The starting design is a nanobody of 122 residues directed at a putative viral acyltransferase.

Starting nanobody: QVQLVESGGGLVQAGGSLRLSCAASGLTFSTYLMGWFRQAPGKEREFVAAILPSGIANYADSVKGRFTISRDNSKNTQYLQMNSLKPEDTAVYYCAAGTKLRAGRPEAYDYWGQGTQVTVSS

Target: MIIKVPEKDLHIIWNEVEPLIKKALDDCYTSDDILKGLIKNNFQLFISWNNKVESAVVTEVAQYPQKKVCRYFLAGGSNMNNWLEPIQQEIEKFAKLNQCQSIEVAGRKGWARKLKGYEQKIYLFSKEI

Folding the sequences together gives this model.
């Protein structure tokens, strides 16, 4: 089943979610930063649960001056073909209820092959200084 | 000292209903995953239902649509509403409490009640 995780359930769920999210982190965030953000309602956590947590997706609602969007921030798990479409449906439902105009992904190229109906918009370049 | 005390078991005809209760003491009930398991004679203890602190519930396939788990955190009590009972539901029903998400696994639960007998006659 797919769950948008309520804050009061986090202490039960987090120990199974953290390993999945940790693999998706970059050098900008630790798993504790994600947990603190979930507690403060800066992020949302969606999981697939079938005897155990198989996948976790962290989202963020972003308000730009002219547009409100829901973004996939982090995703982790196994057996992506089993949970990706059901989780997308729940995230889209959440995004609509929060009056988001679109959903965006800042992710690796492989996401484009798995996500139906998404259009590539921009590239991100970085340089160490 | 943690105690889990089941009540509401008994004898009922097939197609009937029962409501089980589990009163908890000695723990911060509102923070626990609560579960129901059952054991028929000569069988292993099997998962029936579990409920997260938020009220999100999970069920065994054999009871989906017939059983409803609920909780009242203000009364430190969980409930199992059992409808459309079948002879196959005959078992001792156990209340369980834990902090791990593997709700279908007995190992996920730290505390257990003594059980209440449910007997469904044909």
């Amino acid at each position: 089943m797919i769950i948008k995780v309520p804050e009061k359930d986090l202490h039960i769920i987090w120990n199974e979610v953290e390993p999945l999210i940790k693999k998706a982190l970059d050098d900008c965030y630790t798993s504790d930063d994600i947990l603190k953000g979930l507690i403060k309602n800066n992020f949302q956590l969606f999981i697939s649960w079938n005897n155990k947590v198989e996948s976790a997706v962290v989202t963020e609602v972003a308000q730009y001056p002219q547009k409100k969007v829901c973004r996939y921030f982090l995703a982790g798990g196994s057996n992506m073909n089993n949970w990706l479409e059901p989780i997308q449906q729940e995230i889209e439902k959440f995004a609509k209820l929060n009056q988001c105009q679109s959903i965006e992904v800042a992710g690796r190229k492989g996401w484009a092959r798995k996500l139906k109906g998404y259009e590539q918009k921009i590239y991100l370049f970085s340089k160490e200084i | 000292q943690v105690q889990l005390v089941e009540s509401g078991g008994g004898l009922v005809q097939a197609g009937g209903s029962l409501r089980l209760s589990c009163a908890a003491s000695g723990l911060t009930f509102s923070t626990y995953l609560m579960g129901w398991f059952r054991q028929a004679p000569g069988k292993e203890r099997e998962f029936v239902a579990a409920i997260l602190p938020s009220g999100i519930a999970n069920y065994a396939d054999s009871v989906k649509g017939r059983f409803t788990i609920s909780r009242d955190n203000s009364k430190n009590t969980q409930y199992l509403q059992m409808n459309s009972l079948k002879p196959e539901d005959t078992a001792v029903y156990y209340c369980a409490a834990g902090t791990k998400l593997r709700a279908g696994r007995p190992e996920a639960y730290d505390y257990w009640g003594q059980g209440t007998q449910v007997t469904v006659s044909s």

Every structure and binding outcome here is a computed prediction, not a measurement. Residues are numbered sequentially along each chain, not by an antibody scheme, and mutations are always in the binder.

In CDR2, binder S54 hydrogen-bonds to target D9, while L52, P53, I56 and N58 cover a patch that includes target I3, P6, I12 and W49. CDR3 reaches target I12, I13, E16 and W49, and CDR1 adds a backbone hydrogen bond to target H11. This design is the first baseline, the best so far against which each variant is judged.

Q: Binder P53 rests on target K8 and I12, and binder G104 grazes target N51. Is the P53->V/G104->F variant predicted to hold onto the target as well as before?

A: No, it is predicted to hold on far less well, and no reliable pose emerges. Proline and glycine both influence backbone shape, so either replacement may distort a loop.

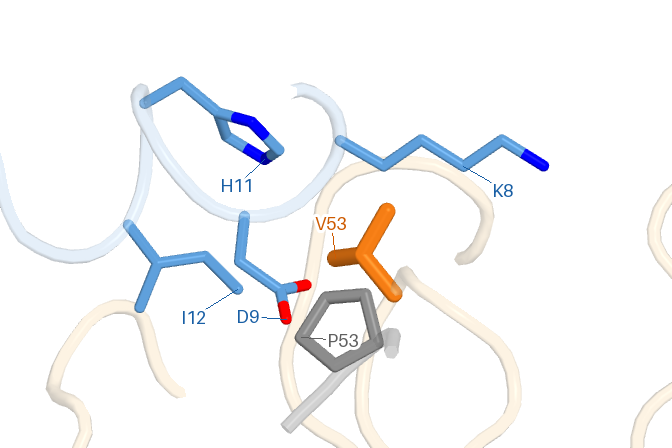
P53->V near target K8, D9, H11 and I12, with the old side chain gray, the new one orange and target residues blue. Only one of the repeated predictions is pictured each time, with dashes for its possible hydrogen bonds; some don't hold up in repeat predictions, and the text doesn't count them.

Q: Binder T31 has a backbone hydrogen bond to target H11, and binder L52 lies against target D9, I12 and W49. Is T31->W/L52->R a favourable change?

A: No, it is predicted to be strongly unfavourable, leaving the binder's placement uncertain. Arginine may put a charge into a largely nonpolar spot, or tryptophan may be too bulky.

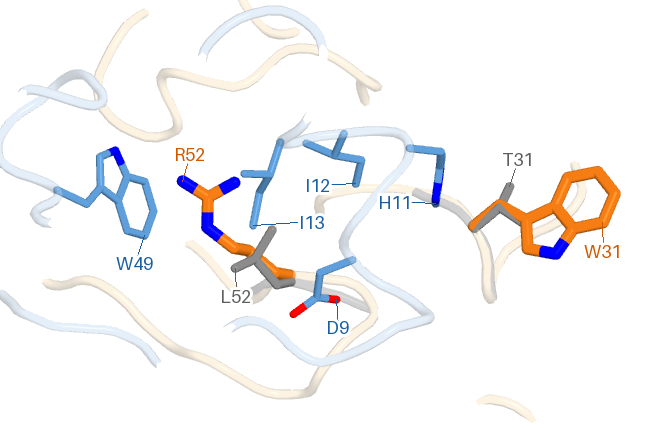
T31->W/L52->R with target D9, H11, I12 and W49.

Q: T31->S/P53->G shrinks the residues that meet target H11, K8 and I12. Is binding diminished?

A: Yes, predicted binding is diminished. S31 keeps the bond to target H11, G53 gains a backbone hydrogen bond to target D9, and binder L33 and L101 add contacts. Losing proline's packing and stiffness may outweigh these gains, though neither mutation is tested alone.

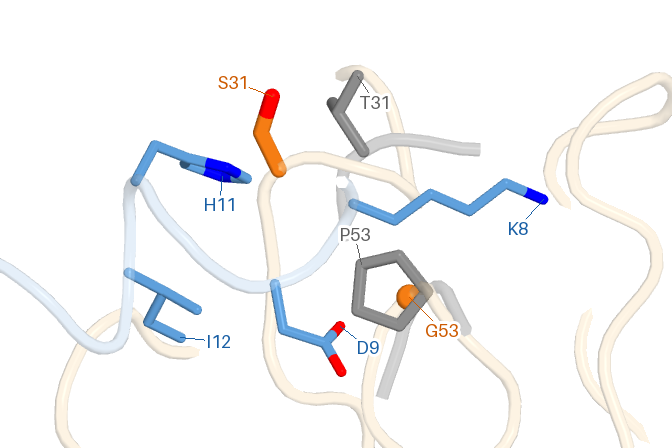
T31->S/P53->G with target K8, D9, H11 and I12.

Q: Binder P53 touches target K8 and I12, and binder L101 nestles among target I12, I13 and W49. True or false: P53->E/L101->W changes binding very little.

A: False; modelled binding deteriorates sharply, with no dependable pose. Glutamate may be repelled by target D9, or tryptophan may overfill leucine's space.

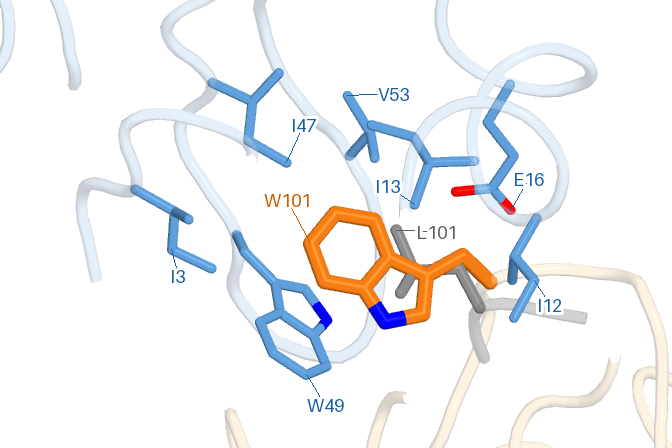
L101->W among target I12, I13, E16 and W49.

Q: Binder L33 brushes target I12, while binder S54 hydrogen-bonds to target D9 and touches P6 and K8. Which direction does binding move with L33->P/S54->D?

A: Steeply downward in the prediction, and the binder finds no clear position. Aspartate would plausibly turn the bond with target D9 into a repulsion, and proline could disturb the backbone.

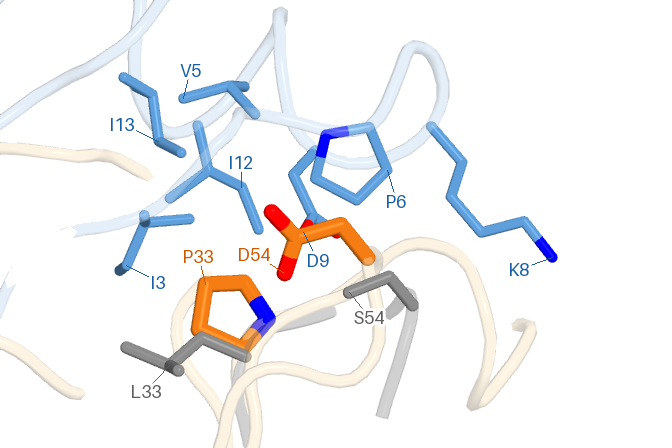
L33->P/S54->D with target P6, K8, D9 and I12.

Q: Binder L101 contacts target I12, I13 and W49, with a backbone hydrogen bond to W49. Would L101->Y be expected to raise or lower binding?

A: Raise it, most likely, and this variant becomes the baseline. Y101 still packs against all three, extends to target E16 and N51, and hydrogen-bonds to the backbones of target I12 and N51. Binder A103 also gains a backbone hydrogen bond to target E16. Tyrosine probably suits the site because its ring covers the nonpolar surface while its hydroxyl reaches a polar rim.

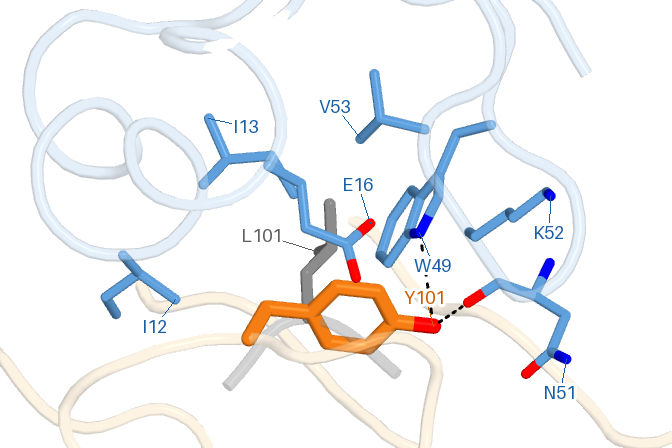
L101->Y among target I12, I13, E16, W49 and N51.

Q: Binder N58 leans on target W49, and binder T99 skims target H11 and I12. Does the N58->L/T99->S variant still hold on as well as the baseline?

A: No, its computed hold is much weaker. L58 touches target M1 and W49, and S99 remains peripheral. Binder L52 and I56 lose target W49, and binder P53 loses target K8, suggesting a shift in CDR2, though that need not be the cause.

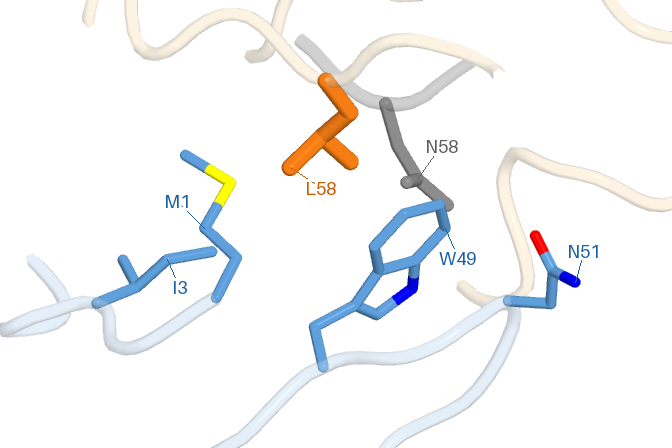
N58->L beside target M1, I3, W49 and N51.

Q: Binder L52 sits against target D9, I12 and W49, while binder K100 only just reaches I12. Could you say whether L52->E/K100->L is favourable?

A: It is predicted to be very unfavourable, without a trustworthy pose. Glutamate probably sacrifices nonpolar packing and sets a negative charge beside target D9; losing the lysine may also matter.

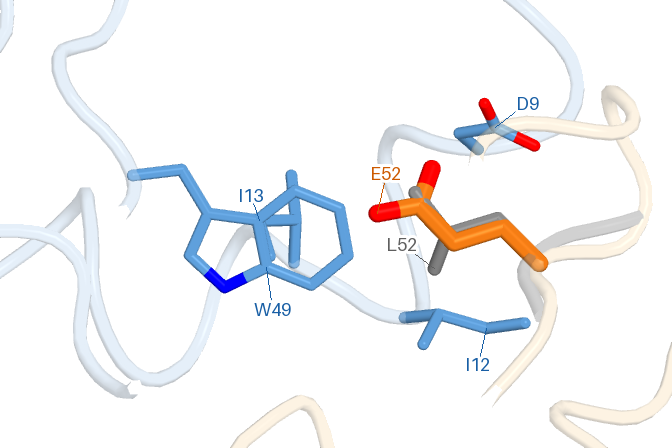
L52->E with target D9, I12, I13 and W49.

Q: Binder N58 contacts target W49, and binder A103 touches target K52 and has a backbone hydrogen bond to E16. Is binding diminished in N58->F/A103->M?

A: Yes, greatly diminished in the model. Both new side chains meet target W49, and F58 also reaches target I3. However, position 103 loses its former contacts, binder L52 and I56 leave W49, and binder Y101 stops packing against target I12. The larger residues may crowd their neighbours.

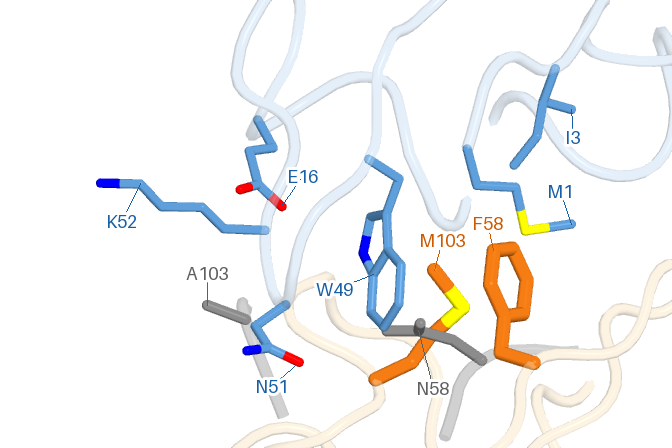
N58->F/A103->M with target I3, E16, W49 and K52.

Q: Binder Y101 spans target I12, I13, E16, W49 and N51, and binder A103 meets target E16 and K52. True or false: Y101->G/A103->E changes binding very little.

A: False; predicted binding deteriorates severely, and no convincing pose remains. Glycine removes the ring that likely anchors CDR3, while glutamate may repel target E16.

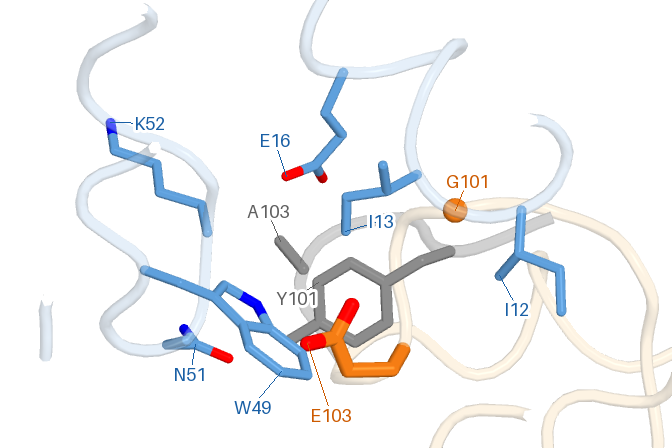
Y101->G/A103->E with target I12, E16, W49 and K52.

Q: Binder N58 rests against target W49. Which direction does binding move with N58->L alone?

A: Far downward, by prediction. Leucine contacts target M1 and W49, but binder L52 and I56 lose W49, and binder Y101 loses its hydrogen bond to target N51. On this baseline the mutation is harmful without T99->S, perhaps because the surrounding residues accommodate it poorly.

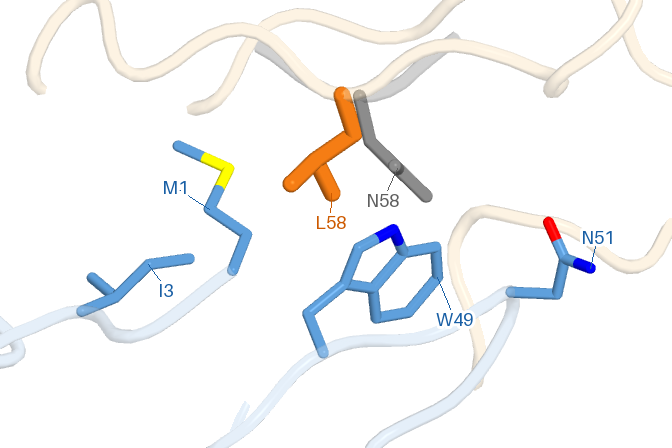
N58->L with target M1, I3, W49 and N51.

Q: Binder R102, initially salt-bridged to target E16, now only grazes target N15 and E16, and binder Y109 has no persistent contact. Would R102->S/Y109->W be expected to raise or lower binding?

A: Raise it, according to the prediction, so both mutations join Y101 in the baseline. S102 stays marginal and W109 makes no lasting contact, while binder I56 loses packing against target W49 and binder Y101 against target I12. The contacts do not explain the gain.

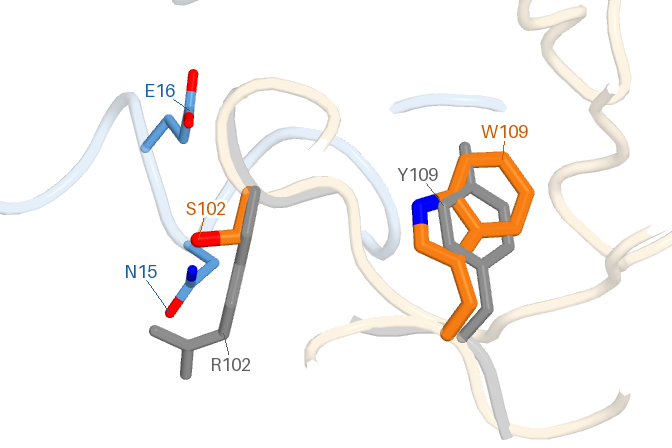
R102->S/Y109->W with target N15 and E16.

Q: Binder G104 lightly touches target N51. Does the G104->S variant still hold on as well as before?

A: Yes, about as well in the model, and the baseline keeps glycine. Serine has no stable target contact, which may be why it is tolerated. Binder I56 regains target W49, while binder A103 loses its bond to target E16.

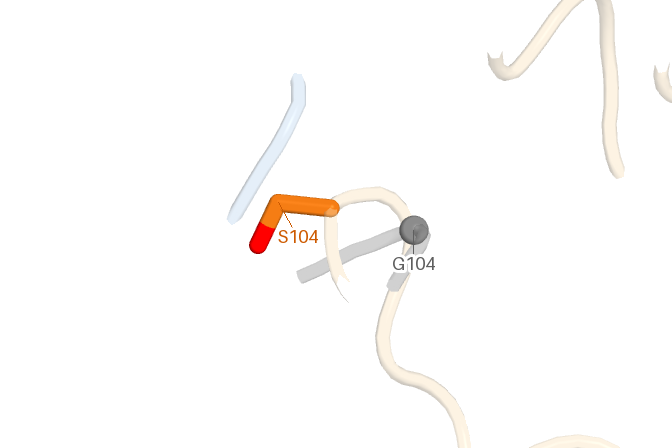
G104->S, with no target residue near enough to be drawn.

Q: Binder K100 now lies against target N15. Is K100->E a favourable change?

A: No, it is predicted to be highly unfavourable, and the pose becomes uncertain. Charge reversal is a plausible cause, since N15 adjoins the target's acidic E16.

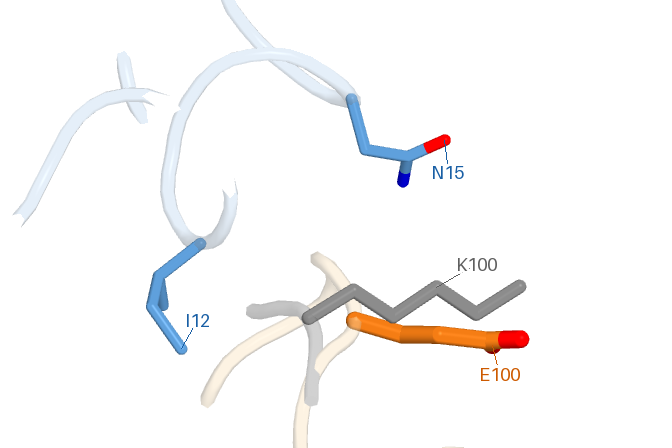
K100->E near target I12 and N15.

Q: Binder N58 now both touches target W49 and hydrogen-bonds to its backbone, while binder T99 skims target H11 and I12. Is binding diminished in N58->F/T99->L?

A: Yes, computed binding is diminished. F58 covers target M1, I3 and W49 without the hydrogen bond, and L99 adds little. Binder L52 loses target W49, and binder Y101 loses packing against target N51. As in the earlier phenylalanine variant, the ring may be too large here.

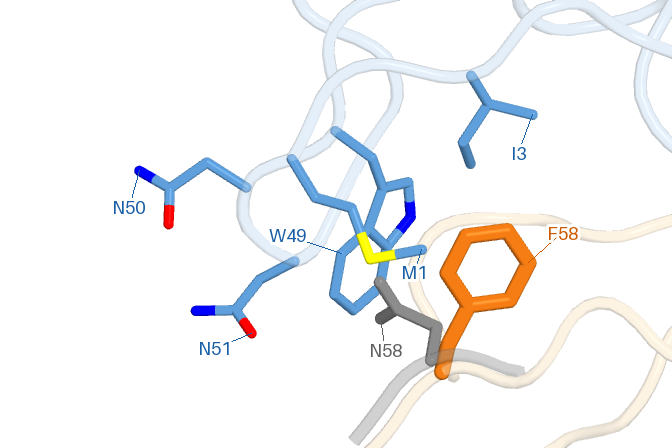
N58->F beside target M1, I3, W49, N50 and N51.

Q: Binder N58 retains its packing and hydrogen bond with target W49, and binder Y59 has no regular contact. True or false: N58->L/Y59->L changes binding very little.

A: False; predicted binding improves, and both mutations are kept. L58 rests on target W49, L59 brushes it, and binder framework residue F47 now packs against it. Binder L52 loses W49, and binder Y101 loses target I13. L59 may help the binder accommodate L58, but S102 and W109 have also arrived since N58->L was tried alone, so the credit is uncertain.

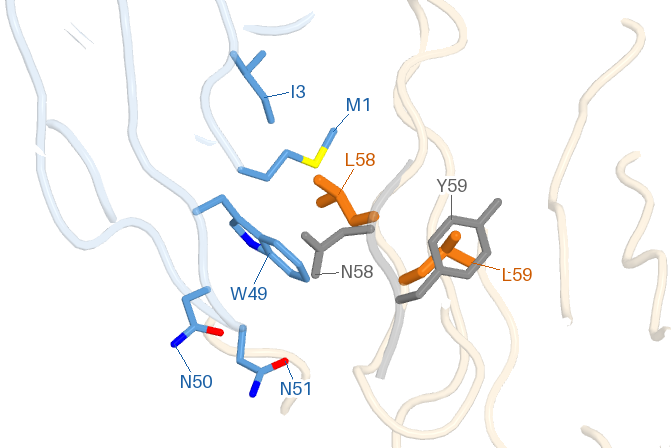
N58->L/Y59->L with target M1, I3, W49, N50 and N51.

Q: Which design is best overall?

A: The one carrying N58->L/Y59->L/L101->Y/R102->S/Y109->W, which has a confidently modelled interface and is predicted to bind far better than the start.

Final nanobody: QVQLVESGGGLVQAGGSLRLSCAASGLTFSTYLMGWFRQAPGKEREFVAAILPSGIALLADSVKGRFTISRDNSKNTQYLQMNSLKPEDTAVYYCAAGTKYSAGRPEAWDYWGQGTQVTVSS

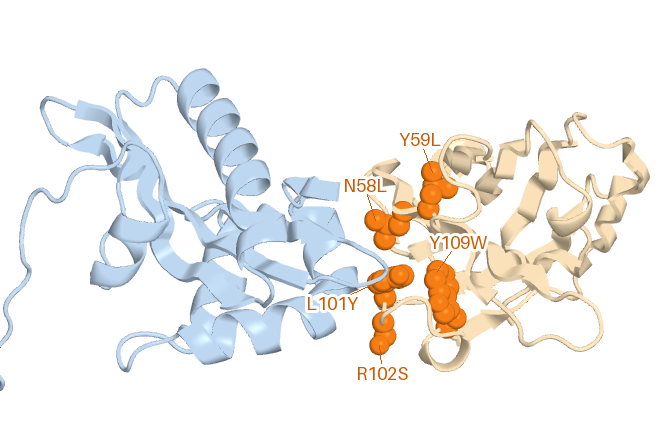
The final complex, with the target pale blue, the binder pale orange and side chains that differ from the start as orange spheres.

Q: What does this target want from a binder?

A: The predictions favour nonpolar cover for target I12 and W49, bordered by hydrogen bonds. Tyrosine at binder position 101 supplies both and is the only gain traced to a single mutation. Binder L33, L52 and P53 cover target I12, binder F47 and L58 cover target W49, and binder I56 covers target I3 and P6. The binder's small T31, S54 and A103 provide hydrogen bonds to target H11, D9 and E16, and lysine at 100 lies against target N15. Leucine at 58 is favoured only in the design that also has L59, S102 and W109.

The predictions argue against acidic residues near target D9 and E16, most clearly at binder position 100. Replacing binder P53, or putting phenylalanine at 58, also fares poorly, though that evidence comes only from paired mutations.